# Mutations in a minibinder designed against an Undibacterium cupin domain

The target is a cupin domain-containing protein from Undibacterium.

Target sequence: MAIPYLQSGQVCSVLPADVATDTLQSLALFKDPHLEVIRMVLPAGKTIPPHHVNGPITIHCLAGEVAVKSEQQTYSLDAGDLQYFAGGVEHQLEAMQASVLLVSIVLIPSSAS

Starting binder sequence: SKERRKKIYELLEEVKKFVEELEKKGDSEALKQARGLAEQLYQVVKDAEKSSTPETPFLIMFMIESLKKIVEKIMKEFGVENKKLMKLFDELLQ

This is the structural model for those sequences.
């Protein structure tokens, strides 16, 4: 595969300095049984509708600016900001400008049985 | 859905055929990008058959959108068209 998942111990640059933001692609950096880490690249105005995941999630803004709405509160994430949601907490996003996010999701089964 | 996954696999097979044929004609950064993204999208969709979060459908949609843009760039670079492939993209992105 030309863009494989990271293997244990491998290093990648999530926001390469020599690549223009408008040429970056959204992709899963890796997924194992417990953790999924995604680079999301959102053009200005792009939205992600309200949703939640079963486990904890972090949203780390690496470039640009996104508005995150959750439980009737709106948060602004600029480059360098990290936001955390517990499992089950609904959120939605809007890119206020072209943005790069590092999203980490702890994978917890929705049914323990 | 199962029908949506089947259509994504059909898209990826058509992208693979398209890229492989053009690789015989020349080397291109866009061809490398299309091959790489298509292969990872296949992996993401395959993994989602076993377990998925709401983030997975969003990621898949963004990857399909990106792949369409790359394929359009390839068509301009090589002076070619592929109506079947563009129809598959449009059906998935509705």

All structures and binding outcomes described here are computed predictions, not measurements.

1. The first mutant carries M61E, which replaces a methionine in binder helix 3 that has no consistent contact with the target. Relative to the current lead, here the starting design, predicted binding is essentially unchanged. E61 also stays clear of the target, which probably explains why a charge is tolerated. The mutation is not kept.

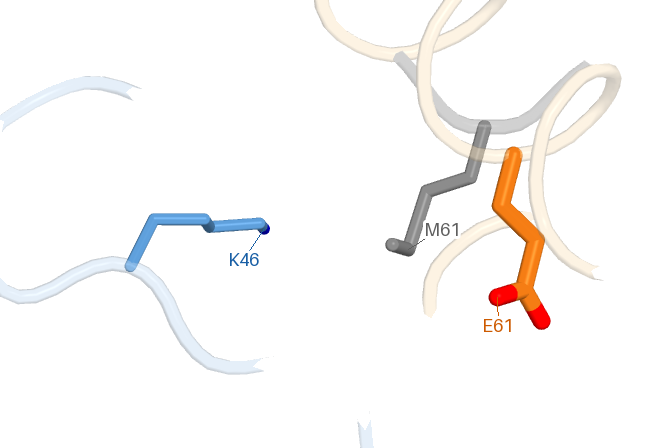
Binder mutation M61E near target K46, with the old side chain in gray, the new one in orange and target residues in blue. Each close-up shows one of several predicted models, with close polar atoms joined by dashes; the text follows the consensus of the predictions, so the two can differ.

2. E65P replaces a helix 3 glutamate that forms a salt bridge with target K46. Judged against the current lead, the mutant's predicted hold is looser. The model cannot place the bound binder reliably, so no new contacts can be assigned. Proline removes the charge and lacks the backbone NH needed for helical hydrogen bonding, and either change could be responsible. E65 stays.

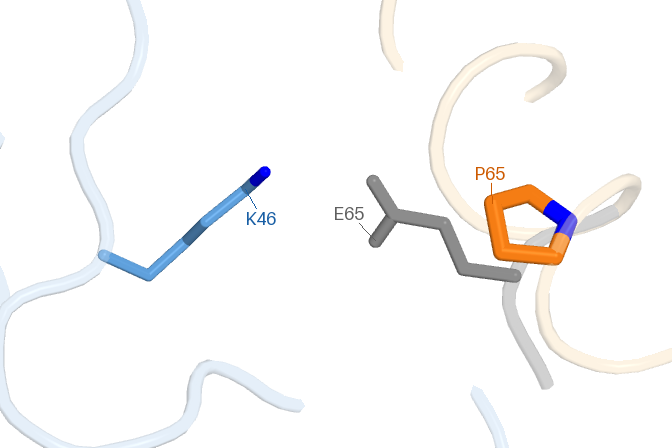
Binder mutation E65P, shown with target K46.

3. P54L alters the start of helix 3, where the proline rests against target H51. This mutant is predicted to be about level with the current lead. L54 lies against target H52 instead, while binder Q40 gains contact with target Y5 and binder M63 with target L27. These shifts bring no evident net benefit, and P54 is retained.

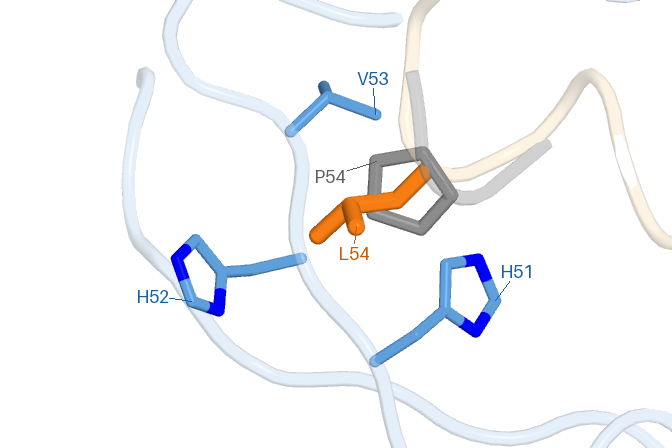
Binder mutation P54L, shown with target H51, H52 and V53.

4. F62L and M63Q change neighbouring residues in helix 3. F62 lies against target M40, L42, K46 and I48, while M63 only grazes target S26 and L27. Relative to the current lead, predicted binding improves. L62 contacts target S26, L42 and K46, and Q63 hydrogen bonds to the S26 backbone. Leucine keeps the site hydrophobic with less bulk, and glutamine supplies a polar partner for the target strand's approach at S26. Either may help, but their effects are not separated. The double mutant becomes the lead.

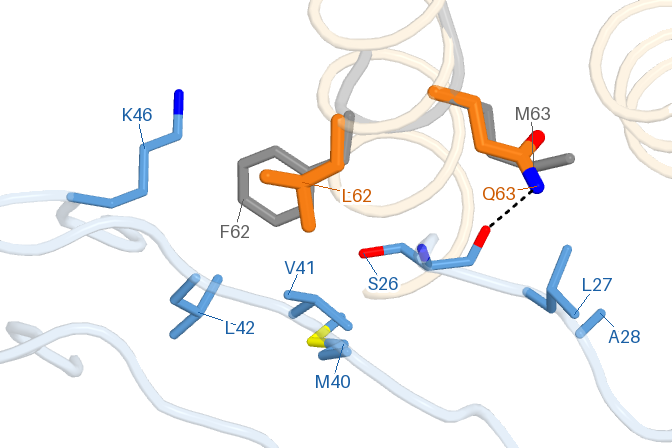
Binder mutations F62L and M63Q, shown with target S26, L27, A28, M40, V41, L42 and K46.

5. I64L exchanges a helix 3 isoleucine that does not engage the target. Against the current lead, the modelled hold is neither firmer nor looser. L64 likewise makes no lasting contact, and a swap between similar hydrophobic residues probably disturbs little. It is not adopted.

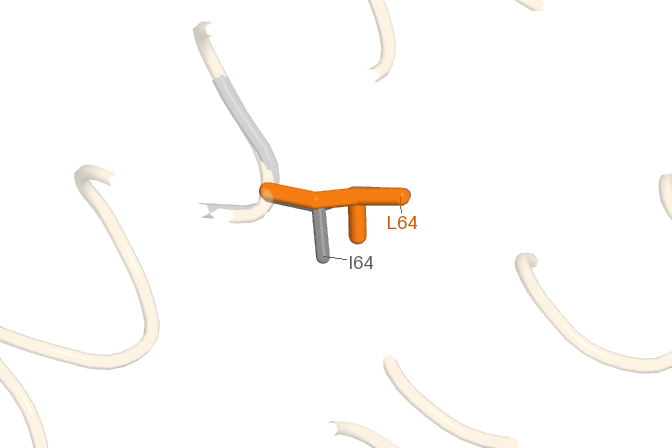
Binder mutation I64L, with no target residue close enough to be drawn.

6. Q40N shortens a helix 2 side chain that hydrogen bonds to the backbone of target I3 and A28 and leans on target L27. The mutant is predicted to bind more tightly than the current lead. N40 keeps the A28 bond and the L27 contact but loses the bond to I3. The contacts alone do not explain the gain, although a shorter amide may have less flexibility to give up on binding. Q40N is carried forward.

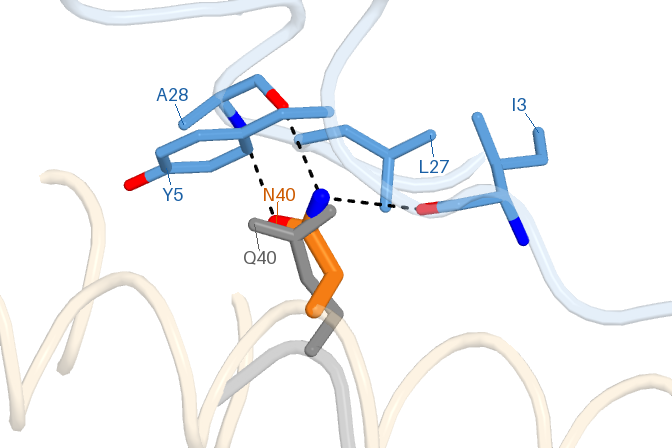
Binder mutation Q40N, shown with target I3, Y5, L27 and A28.

7. A30N introduces an amide at a helix 2 position with no regular target partner. Relative to the current lead, computed binding stays about the same. N30 finds no partner on the target either, so its capacity for hydrogen bonding appears to add nothing. The lead keeps A30.

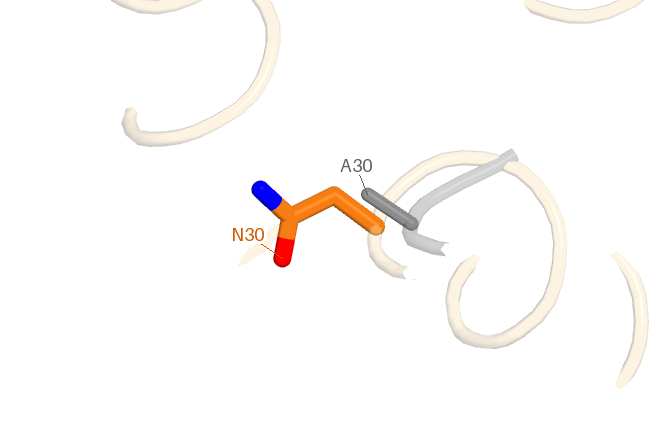
Binder mutation A30N, with no target residue close enough to be drawn.

8. L62D and Q63M replace the leucine that contacts target S26, L42 and K46 and the glutamine bonded to the S26 backbone. Judged against the current lead, the predicted hold is far looser. D62 touches and hydrogen bonds to S26 but no longer reaches L42 or K46. M63 contacts target L27 without the backbone bond, and binder E55 loses contact with target M40. A carboxylate beside a hydrophobic patch is a plausible cause, since it is costly to strip of water, but the loss of Q63 may also contribute. Both mutations are discarded.

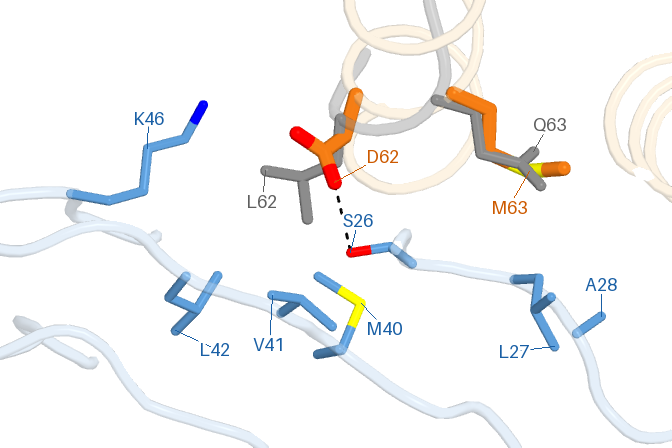
Binder mutations L62D and Q63M, shown with target S26, L27, A28, M40, V41, L42 and K46.

9. F58I replaces a helix 3 aromatic ring that sits against target I48, P49 and H51. In the prediction, this mutant is probably indistinguishable from the current lead. I58 contacts target M40, I48 and H51, and binder E55 trades target M40 for I57. The site appears to accept an aliphatic side chain as readily as an aromatic one. The lead retains F58.

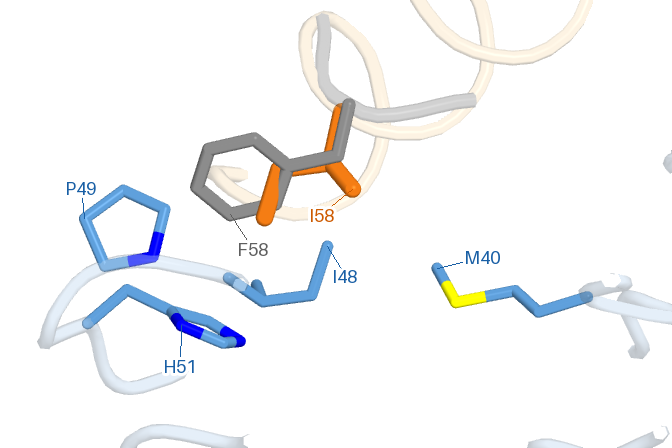
Binder mutation F58I, shown with target M40, I48, P49 and H51.

10. E13K reverses the charge of a helix 1 residue that lies outside the interface. Relative to the current lead, predicted binding shows no clear change. K13 does not engage the target either, suggesting that the sign of the charge here matters little. The mutation is not kept.

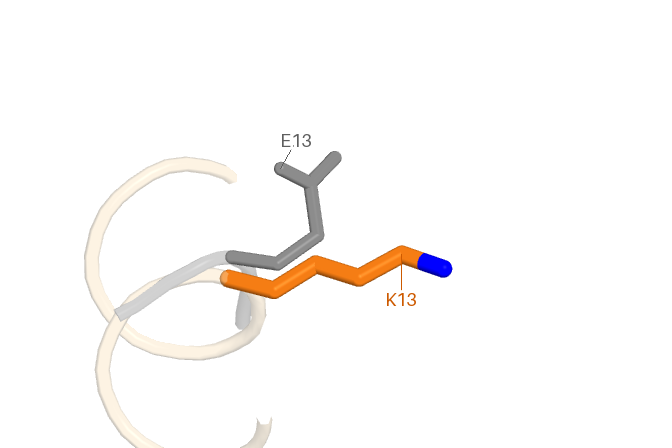
Binder mutation E13K, with no target residue close enough to be drawn.

11. R35S removes a long, positive side chain from helix 2 that has no persistent target contact. Compared with the current lead, the expected hold is much the same. S35 just brushes target M1, at the end of the chain, and so marginal a contact probably contributes little. R35 stays.

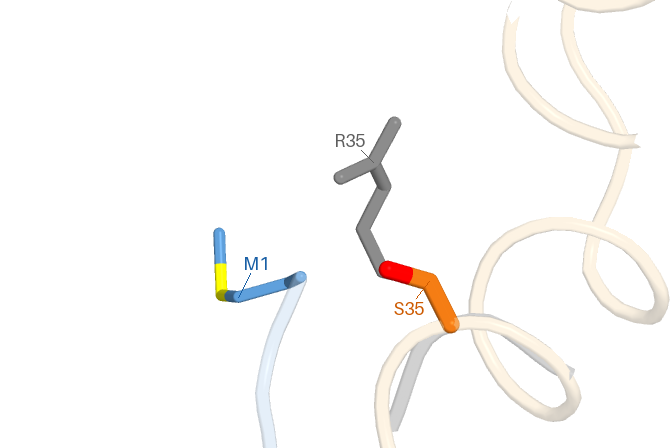
Binder mutation R35S, shown with target M1.

12. L59V shortens a helix 3 leucine that nestles against target S26, L27, A28 and I38. The mutant is predicted to bind more loosely than the current lead. Of these partners, V59 reaches only I38. Binder I70 gains contact with target Q25, while binder E55 loses target M40. Valine is probably too short to fill the space, so hydrophobic character alone seems insufficient here. L59 is retained.

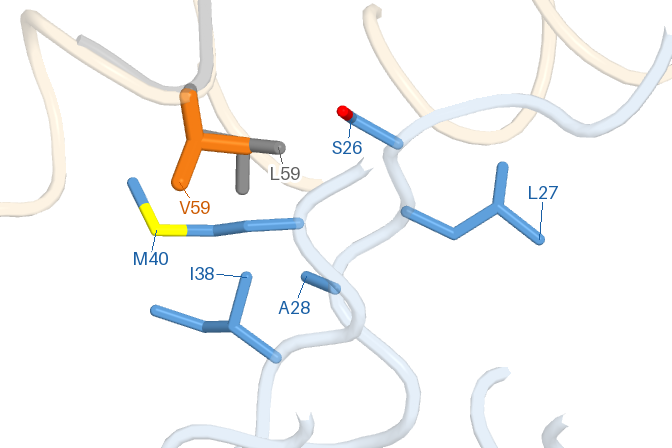
Binder mutation L59V, shown with target S26, L27, A28, I38 and M40.

13. L37R puts a long, charged side chain in place of a helix 2 leucine that touches target Q25. Relative to the current lead, predicted binding deteriorates. R37 keeps the Q25 contact and adds a hydrogen bond to the backbone of target T23. However, binder N40 loses its L27 contact and A28 backbone bond, touching target A2 instead, and binder E55 loses target M40. Arginine appears to gain its bond at the cost of a better arrangement nearby. L37 stays.

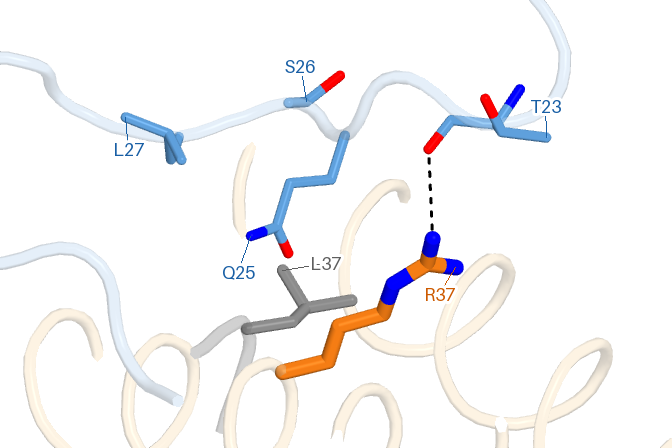
Binder mutation L37R, shown with target T23, Q25, S26 and L27.

14. F58E places a negative charge where the phenylalanine meets target I48, P49 and H51. Judged against the current lead, the modelled hold is looser. E58 touches I48 and H51 and hydrogen bonds to H51. Elsewhere, binder S51 loses its backbone bond to target K31, binder P54 leaves target H51, and binder E55 leaves target M40. Since isoleucine is tolerated here, the likely problem is a charge against a largely nonpolar surface rather than the missing ring. The mutation is dropped.

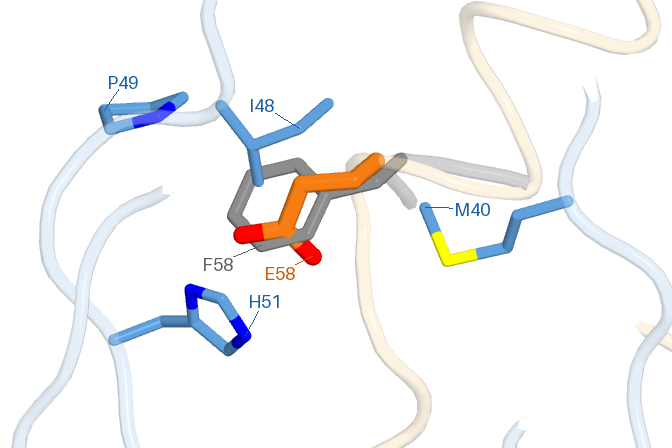
Binder mutation F58E, shown with target M40, I48, P49 and H51.

15. This mutant combines A38S, E55I and F58I. Binder A38, in helix 2, makes no consistent target contact. E55, in helix 3, lies against target M40, H51 and I105 and hydrogen bonds to H51, while F58 contacts target I48, P49 and H51. The mutant is predicted to bind more tightly than the current lead. S38 remains clear of the target, I55 contacts H51, V53 and I105, and I58 contacts I48 and H51. Binder P54 loses its H51 contact. Removing a charge from the hydrophobic surroundings of position 55 is a plausible explanation, given that F58I alone makes little difference, but E55I is not tested separately. All three mutations are carried forward.

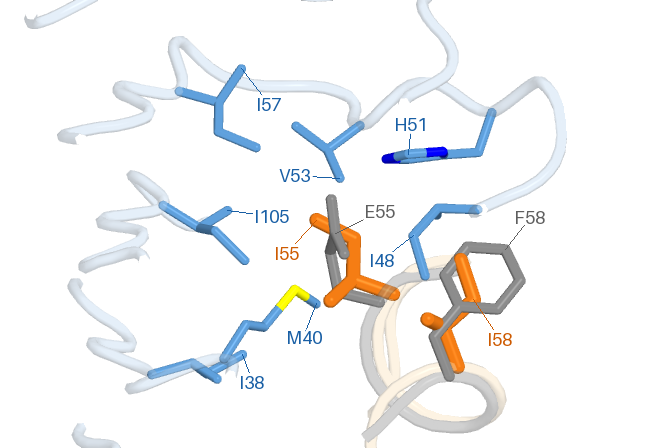
Binder mutations E55I and F58I, shown with target I38, M40, I48, H51, V53, I57 and I105.

16. I55Y substitutes a large aromatic residue for the isoleucine that touches target H51, V53 and I105. Relative to the current lead, predicted binding improves. Y55 keeps those contacts, extends to target M40, I57 and V103, and hydrogen bonds to target H51 and H91. Tyrosine probably suits this pocket because its ring fills the hydrophobic space while its hydroxyl can pair with histidines without introducing a charge. This mutant becomes the lead.

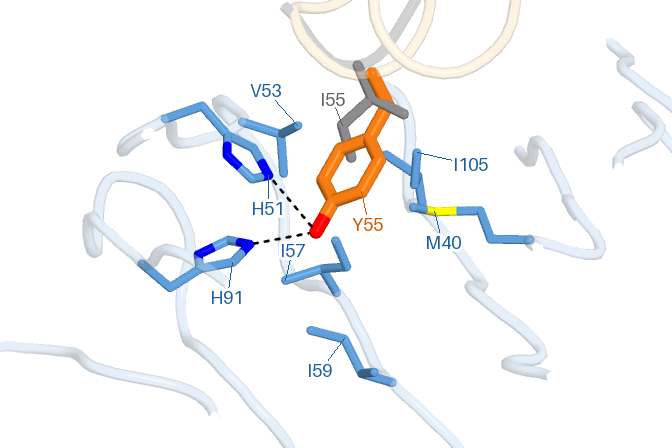
Binder mutation I55Y, shown with target M40, H51, V53, I57, I59, H91 and I105.

The best design overall is mutant 16, which differs from the start by A38S, Q40N, E55Y, F58I, F62L and M63Q. It is predicted to bind far better than the starting design, and its interface is modelled with confidence.

Final binder sequence: SKERRKKIYELLEEVKKFVEELEKKGDSEALKQARGLSENLYQVVKDAEKSSTPYTPILIMLQIESLKKIVEKIMKEFGVENKKLMKLFDELLQ

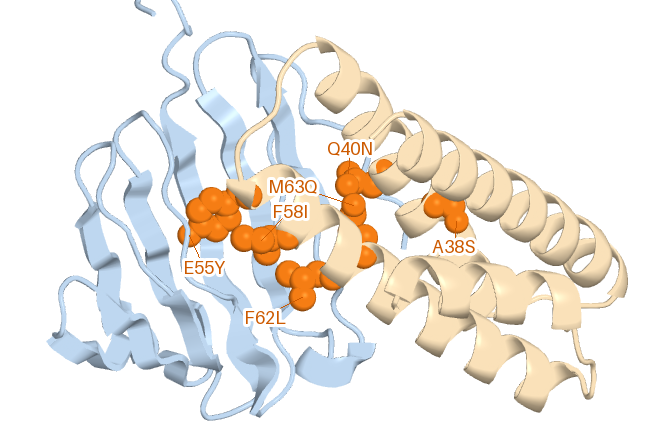
The whole final complex, with the target in pale blue, the binder in pale orange and side chains that differ from the start as orange spheres.

Against this target, the predictions favor a binder whose helix 3 presents well-fitted hydrophobic side chains. Position 55 does best with tyrosine, which fills the pocket lined by target M40, V53, I57, V103 and I105 and bonds to H51 and H91. Position 58 accepts phenylalanine or isoleucine against target I48 and H51. Position 59 favors the reach of leucine across target S26, L27, A28 and I38. Leucine at 62, against target S26, M40 and L42, is favored as a pair with glutamine at 63.

Polar contacts surround this core. Binder N40 and Q63 bond to the backbone of target A28 and S26, respectively, and binder E65 pairs with target K46. Binder D47 bonds to target Y5 and binder S51 to target K31, although neither is varied. Binder Q43 rests on target Y5, and binder L37 and I70 on target Q25.

The predictions disfavor valine at 59, proline at 65, arginine at 37, glutamate at 58, and aspartate at 62 combined with methionine at 63. The last three each form a new hydrogen bond yet fare worse, so such a bond seems worthwhile only if the surrounding fit survives. Single mutations at binder positions 13, 30, 35, 61 and 64, which make little or no target contact, leave predicted binding about the same.